# Interface variants of a nanobody designed against an Lrp/AsnC family regulator

The target is an Lrp/AsnC family leucine-responsive transcriptional regulator from Pseudomonadota.

Target sequence: MPNTRLDAIDRRILAALQRDARLSNVQLAEEVNLSPSPCLRRVRQLEAEGLIRGYHAELDRGGVGLGLTVFVGVKVERHHEAEANAFREAVVALPEVISAHLVSGESDFLLQVVVADLAAYERFLTGTLLRLPGVSDIRSNFAIQSVKEHGPLPLTQPEDKGRSP

Starting nanobody, numbered sequentially along the chain: QVQLQESGGGLVQPGGSLRLSCAASGFLPGVTMMSWVRQAPGEGREWVSAILVSDDETYYADSVKGRFTIARDNVKNTLYLLMDSLKSDDTAVYYCARLYVDEEAGTGFIIWGQGTQVTVSS

This is the structural model for those sequences.
Amino acid sequence: MPNTRLDAIDRRILAALQRDARLSNVQLAEEVNLSPSPCLRRVRQLEAEGLIRGYHAELDRGGVGLGLTVFVGVKVERHHEAEANAFREAVVALPEVISAHLVSGESDFLLQVVVADLAAYERFLTGTLLRLPGVSDIRSNFAIQSVKEHGPLPLTQPEDKGRSP
Amino acid sequence: QVQLQESGGGLVQPGGSLRLSCAASGFLPGVTMMSWVRQAPGEGREWVSAILVSDDETYYADSVKGRFTIARDNVKNTLYLLMDSLKSDDTAVYYCARLYVDEEAGTGFIIWGQGTQVTVSS
Repeated sequence: MPNTRLDAIDRRILAALQRDARLSNVQLAEEVNLSPSPCLRRVRQLEAEGLIRGYHAELDRGGVGLGLTVFVGVKVERHHEAEANAFREAVVALPEVISAHLVSGESDFLLQVVVADLAAYERFLTGTLLRLPGVSDIRSNFAIQSVKEHGPLPLTQPEDKGRSP
Repeated sequence: QVQLQESGGGLVQPGGSLRLSCAASGFLPGVTMMSWVRQAPGEGREWVSAILVSDDETYYADSVKGRFTIARDNVKNTLYLLMDSLKSDDTAVYYCARLYVDEEAGTGFIIWGQGTQVTVSS
């Protein structure tokens, strides 16, 4: 079954919304060459199907006082499956952890931690992260410079960009 | 290069006390946290206590709060754990650990000691 669930117009709608989710329906329709009614129907369907999971403001971390980003490799002892599940559930609840992935390699999890400064990170490690179930070691990589944080998902292909003779 | 060596472990009766010491050989700028971690037979590591270098703020696991006291001596470059009212559940190998942060390289990692055995039995 070799089909994508998204047609070219859906892909353009999603790309436009990733650039500016505050576009009016009329503006979005013009951008994707639809009239407003079918455009709105497509957006509502993408939302209902769960392909659009939500809309969020993107914040300047330094501007809101969260100037330190740390990528944290965490090693979790795997004596029992229950310990790994307990770690995973606990880390999801931590507001300082804005992403967490079970990864291949020497670390078991890779976290992105955002805090105000190094002192706050040390308190987070000591008071919270190192106390989670099964944590045996950590490796921190501090983001010295943020070069790119949240690029849009690349949905449009060369043929989808209206390549024409 | 820094090496950590624990001492002061041993056999003690329930209700007794011990003082663990952790001496560091050499100086390494960038140590930001010092801690004690224990591992009982067949168990994972448990972070028992920590002290932040910046302001001497301390942390304790609930299992030892009120019974254990962490302290450091900057002149001797030594970390201590005073353990009072010891229980059989405190039987473990005790490790000291230091969080090292190299701000220039943007990395942090833990330097571990070799461990000292504490056994609490009647």

All structures and effects on binding are computed estimates, untested by experiment.

## CDR1 and CDR3 contacts

Per the model, M33I probably enhances recognition of the target by a large margin. In binder CDR1, Met33 lies against target Thr126 and Leu130, whereas Ile33 keeps Thr126 and trades Leu130 for Glu122 and Leu125. The branched, less flexible side chain may fit this helix more snugly. This mutant becomes the parent, the design on which further edits are made.

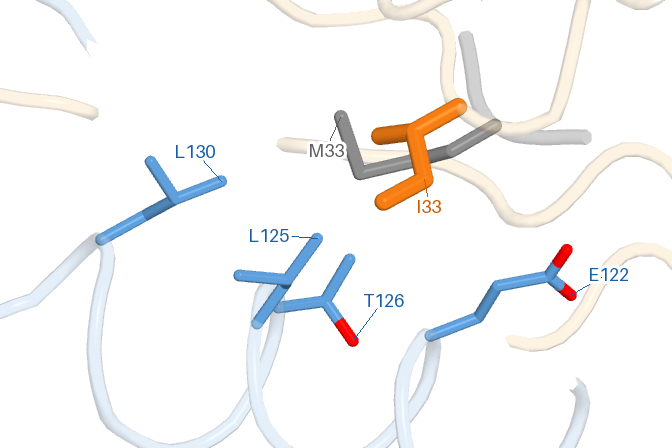
M33I beside target Glu122, Leu125, Thr126 and Leu130, with the old side chain gray, the new one orange and target residues blue. These views use one predicted model apiece and draw its polar contacts as dashes; only those that persist from model to model count as bonds in the text.

The CDR3 mutant L99F+G106A is predicted to bind more favorably than the parent. Binder Leu99 only grazes target Leu125 and Ile138, while the larger Phe99 packs against both and Tyr121. Binder Ala106 retains the backbone hydrogen bond with target Phe142 and reaches Ile144. In the binder's framework, Arg45 and Trp112 also engage target Ser136 and Asp137, respectively. Fuller nonpolar packing from either edit could explain the gain, and both are carried forward.

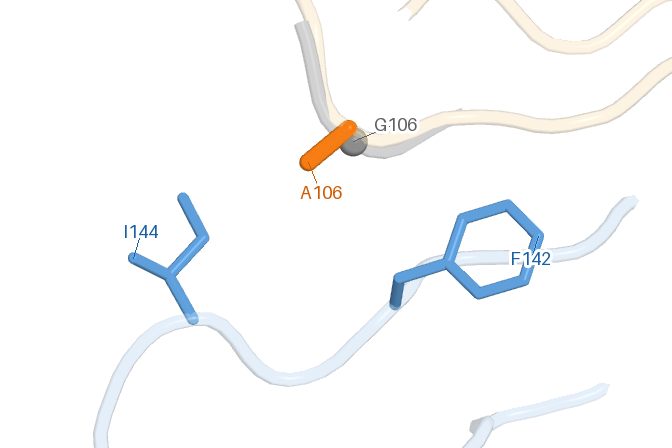
G106A with target Phe142 and Ile144.

The modeled complex suggests that T32Y+T107S loosens binding relative to the parent. Binder Tyr32 lacks threonine's hydrogen bond to target Glu122 and contacts Leu118, which binder Val101 no longer does. Position 107 stays marginal, so crowding by the ring is a plausible, though unisolated, cause.

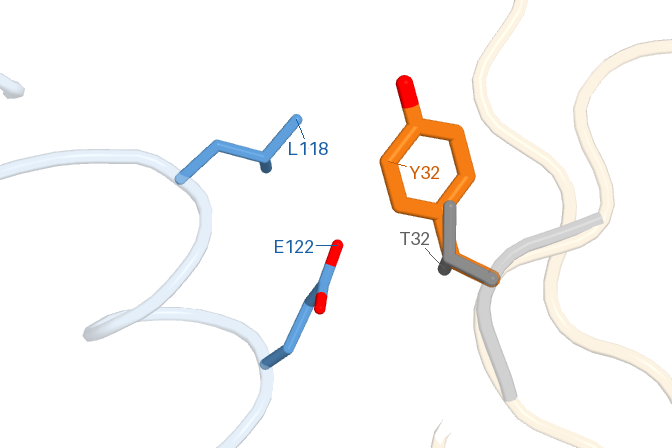
T32Y with target Leu118 and Glu122.

Binding is predicted to improve in the F109D+I110F mutant. Binder Phe109 only brushes target Ile138 and Arg139, whereas Asp109 forms a salt bridge with that arginine. Binder Phe110 keeps isoleucine's contact with target Ile138 and extends to Leu130. Binder Gly108 gains further hydrogen bonding to target Ser140, although Val101 leaves target Phe142. Charge pairing, broader packing or both may be responsible, and both edits enter the parent.

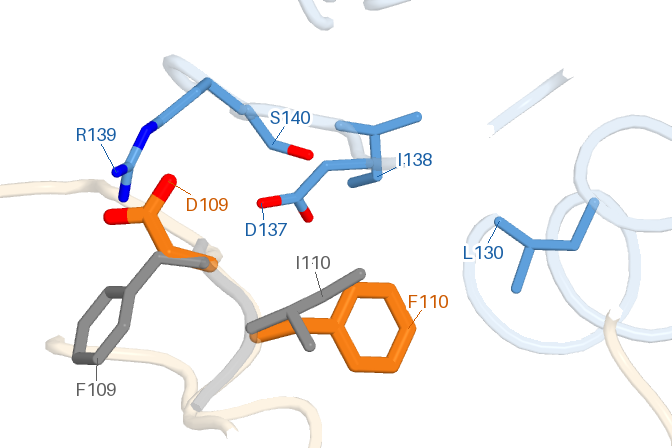
F109D+I110F with target Leu130, Ile138 and Arg139.

## CDR2 and CDR3 along the target helix

For L52N+T107K, the computed result is a loss of binding relative to the parent. In CDR2, Leu52 rests on target Glu122 and Arg123, and Asn52 exchanges this packing for a hydrogen bond to Thr126, perhaps an inadequate replacement. Binder Lys107 remains peripheral, but neighboring Gly108 loses its additional bond to target Ser140, so either edit could contribute.

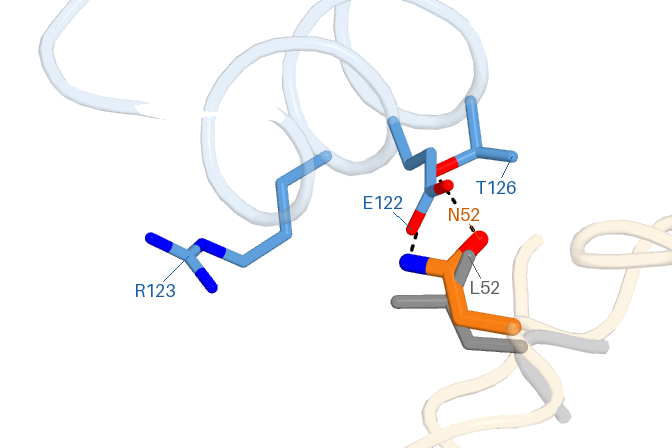
L52N with target Glu122, Arg123 and Thr126.

According to the model, Y59V+V101I probably leaves recognition intact. Binder Val59 keeps target Thr126 but gives up Gly127, while Ile101 adds target Phe142 to the existing Leu118 contact. The salt bridge from binder Asp109 disappears. These changes may offset one another or each matter little, and the parent is retained.

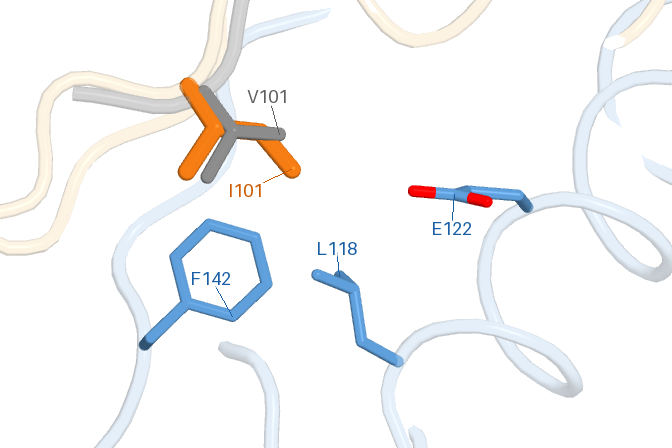
V101I with target Leu118, Glu122 and Phe142.

From the modeled complex, F99Y+A105K is expected to bind about as favorably as the parent. Binder Phe99 now sits against target Tyr121 and Leu125; Tyr99 keeps Leu125 and hydrogen bonds to Ser140. That bond may compensate for the lost packing on target Tyr121 and Leu118 and the reduced bonding from binder Gly108. Neither residue at binder position 105 makes a lasting contact, and neither edit is kept.

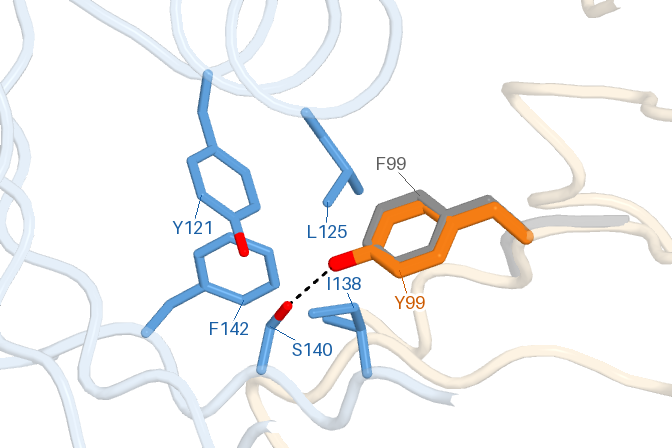
F99Y with target Tyr121, Leu125 and Ser140.

The modeled complex suggests that Y59G leaves binding essentially unchanged. Removing the CDR2 ring abolishes packing on target Thr126 and Gly127, leaving a glancing contact with Arg131, and binder Asp109 again loses its salt bridge. Neither the ring nor that bridge therefore appears essential. The parent keeps Tyr59.

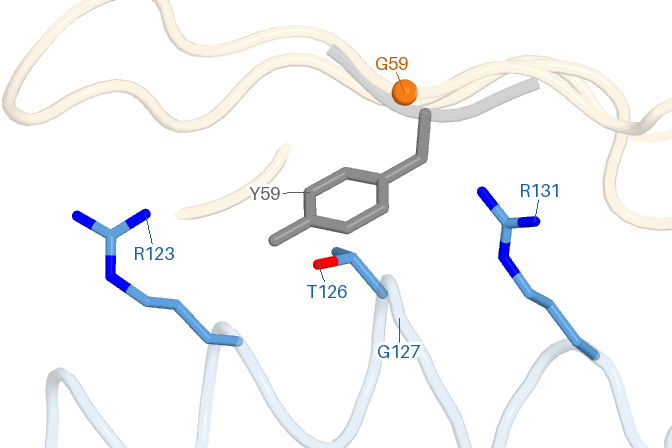
Y59G with target Thr126, Gly127 and Arg131.

## CDR3 between the target helix and strand

Predicted binding is severely impaired in the F99I mutant. The model finds no reliable placement for the binder, so new contacts cannot be described. Isoleucine is hydrophobic, but its short, branched shape may fail to reach across target Tyr121 and Leu125 as the ring does.

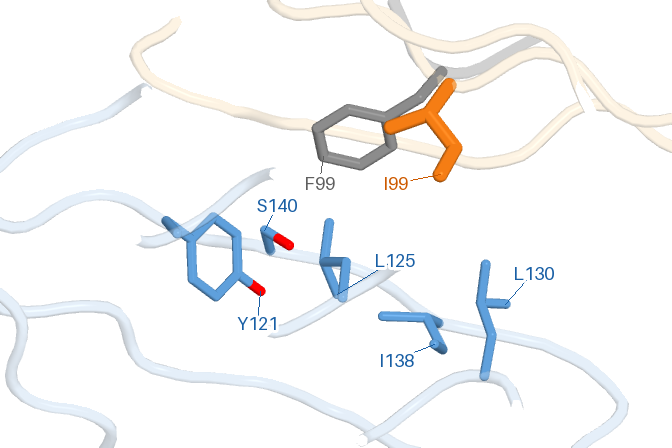
F99I with target Tyr121, Leu125 and Ile138.

For G108K, the computed outcome is a large loss of binding relative to the parent. Binder Lys108 preserves backbone pairing with target Ser140 but loses glycine's additional bond to that residue. Binder Phe99 also leaves target Tyr121, and Trp112 loses a hydrogen bond to target Asp137. A long side chain here may shift the loop and disturb surrounding contacts.

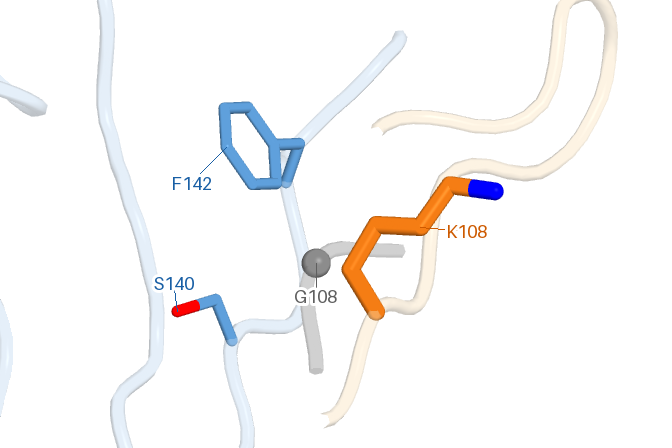
G108K with target Ser140 and Phe142.

Per the model, G108L probably impairs recognition. Binder Leu108 packs against target Tyr121, Leu125 and Phe142 and retains only the backbone pairing with Ser140. Meanwhile, binder Phe99 loses target Tyr121, and the binder's Thr32 hydrogen bond and Asp109 salt bridge disappear. Leucine suits these nonpolar surroundings, perhaps explaining a smaller penalty than lysine's, but seems to compete with Phe99 for space.

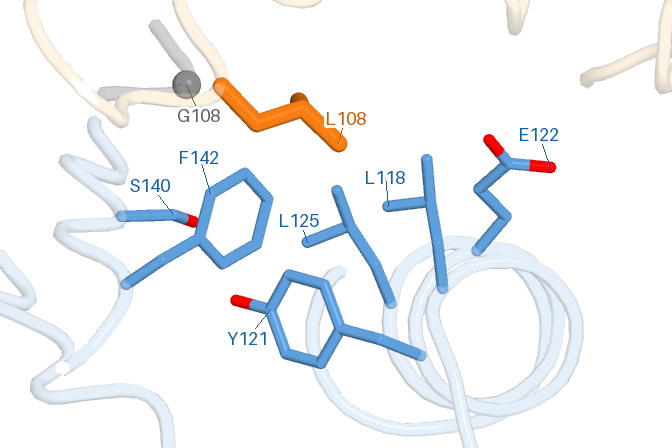
G108L with target Tyr121, Leu125, Ser140 and Phe142.

The F99Y+T107Q mutant is predicted to bind less favorably than the parent. Binder Tyr99 again trades target Tyr121 for a bond to Ser140, while binder Gly108 loses its additional bond there. Gln107 hydrogen bonds to target Asn141, which threonine only skims. The earlier tolerance of F99Y alongside A105K points toward T107Q or the combination, but the contacts do not explain the loss.

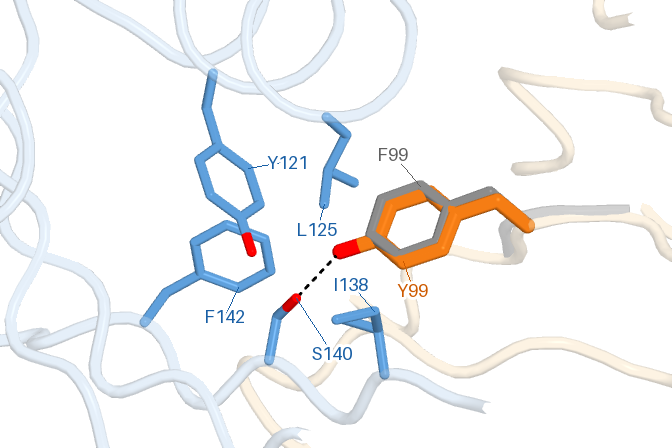
F99Y with target Tyr121, Leu125, Ser140 and Phe142.

Modeling suggests that Y59L+G108T greatly loosens binding compared with the parent. No dependable arrangement emerges to compare with the parent's contacts at target Thr126, Gly127 and Ser140. Because binder position 59 tolerates even glycine, whereas other replacements of Gly108 are costly, the branched Thr108 is the likelier cause.

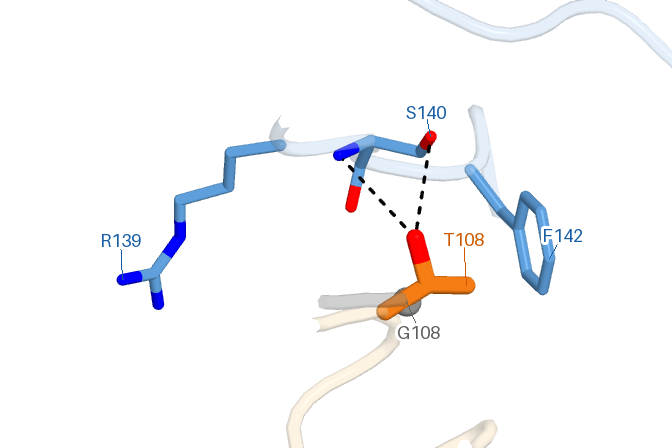
G108T with target Arg139, Ser140 and Phe142.

Binding is expected to be strongly impaired in T107G+F110R. The bound geometry is too uncertain to assign contacts. Binder Arg110 would put a charge where phenylalanine covers the nonpolar target residues Leu130 and Ile138, and glycine at the lightly engaged position 107 could make CDR3 too flexible. The two effects cannot be separated.

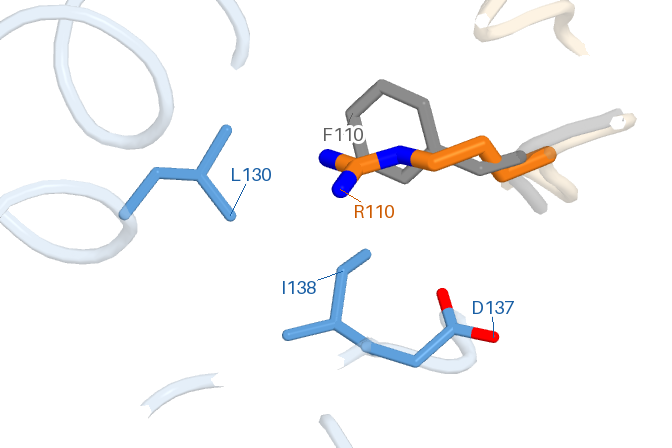
F110R, laid onto the parent's pose, with target Leu130, Asp137 and Ile138.

When binding is computed for F99R+D109A, the result is a large loss relative to the parent. Binder Arg99 keeps target Leu125 and forms a salt bridge with Glu122 and a hydrogen bond to Ser140, but leaves Tyr121. Ala109 cannot pair with target Arg139. Binder Phe110 also loses target Ile138, and binder Arg45 and Gly108 lose hydrogen bonding. The new polar contacts apparently do not repay this wider disruption.

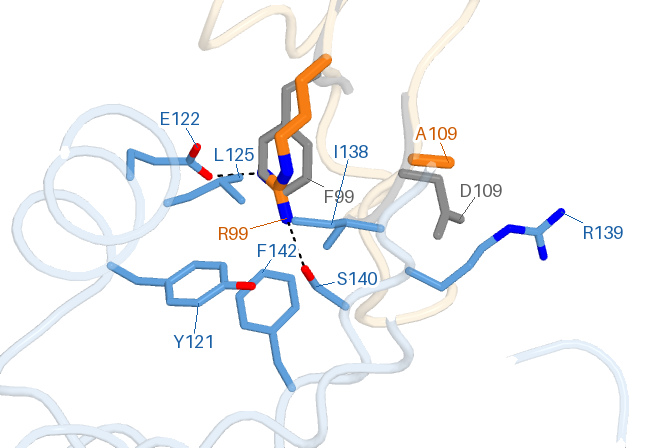
F99R+D109A with target Tyr121, Glu122, Leu125, Arg139 and Ser140.

The model indicates that T107M+F110I probably impairs recognition. Binder Ile110 retains target Ile138 but falls short of Leu130, while Met107 hardly engages the strand. Binder Phe99 loses target Tyr121, Gly108 loses its additional bond, and Asp109 approaches the like charge of target Asp137. These costs seem to outweigh renewed contact between binder Val101 and target Phe142, although neither edit is isolated.

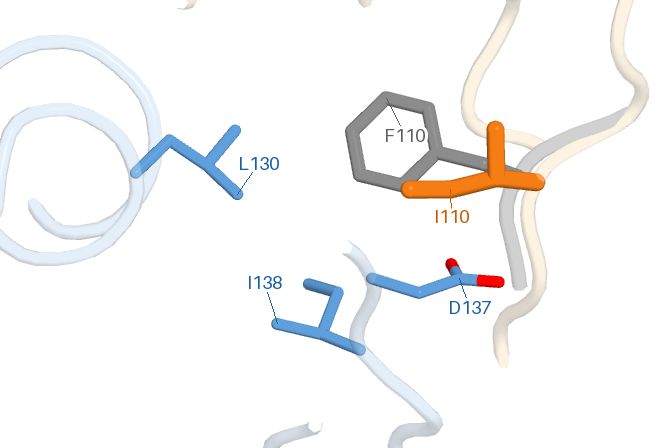
F110I with target Leu130, Asp137 and Ile138.

The G108Q mutant is predicted to bind far less favorably than the parent. Binder Gln108 hydrogen bonds to target Glu122 and packs against Phe142, but keeps only the backbone pairing with Ser140. As with lysine, binder Trp112 loses its bond to target Asp137. Added contacts apparently cannot replace the close approach or backbone geometry that glycine permits.

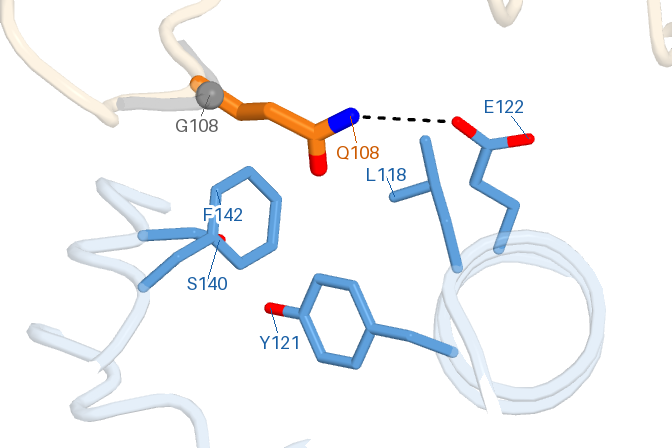
G108Q with target Glu122, Ser140 and Phe142.

## The whole interface

The best design carries M33I+L99F+G106A+F109D+I110F. Its interface is modeled with confidence, and it is predicted to bind far better than the starting nanobody.

Final sequence: QVQLQESGGGLVQPGGSLRLSCAASGFLPGVTIMSWVRQAPGEGREWVSAILVSDDETYYADSVKGRFTIARDNVKNTLYLLMDSLKSDDTAVYYCARFYVDEEAATGDFIWGQGTQVTVSS

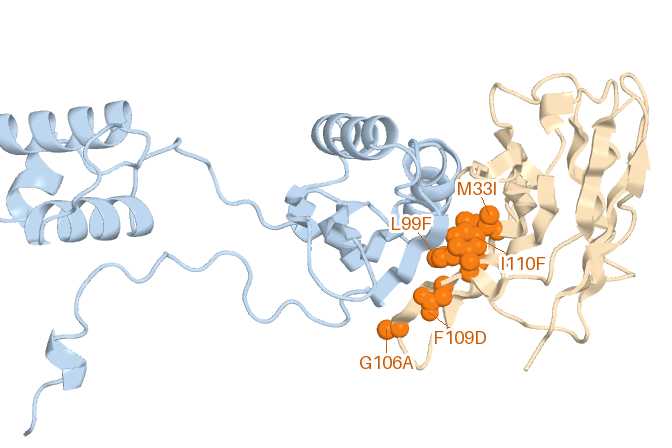
The final complex, with the target pale blue, the binder pale orange and side chains that differ from the start as orange spheres.

The predictions favor a binder that covers the target's helix with nonpolar side chains while pairing its CDR3 backbone with target Ser140 and Phe142. Single edits give the clearest support to a branched isoleucine at binder position 33, an aromatic ring at 99 and glycine at 108. Paired edits also support binder Phe110 across target Leu130 and Ile138, a small Ala106 beside target Ile144, and an acidic Asp109 near target Arg139, although that salt bridge appears dispensable. Binder position 59 tolerates smaller residues.

The predictions disfavor every side chain tried at binder position 108 and isoleucine at 99. With less certainty, they also disfavor arginine at 99 or 110, a bulky ring at 32, asparagine at 52 and replacement of Thr107. New hydrogen bonds or salt bridges appear to be a poor trade when they disturb the aromatic packing and close backbone fit of CDR3.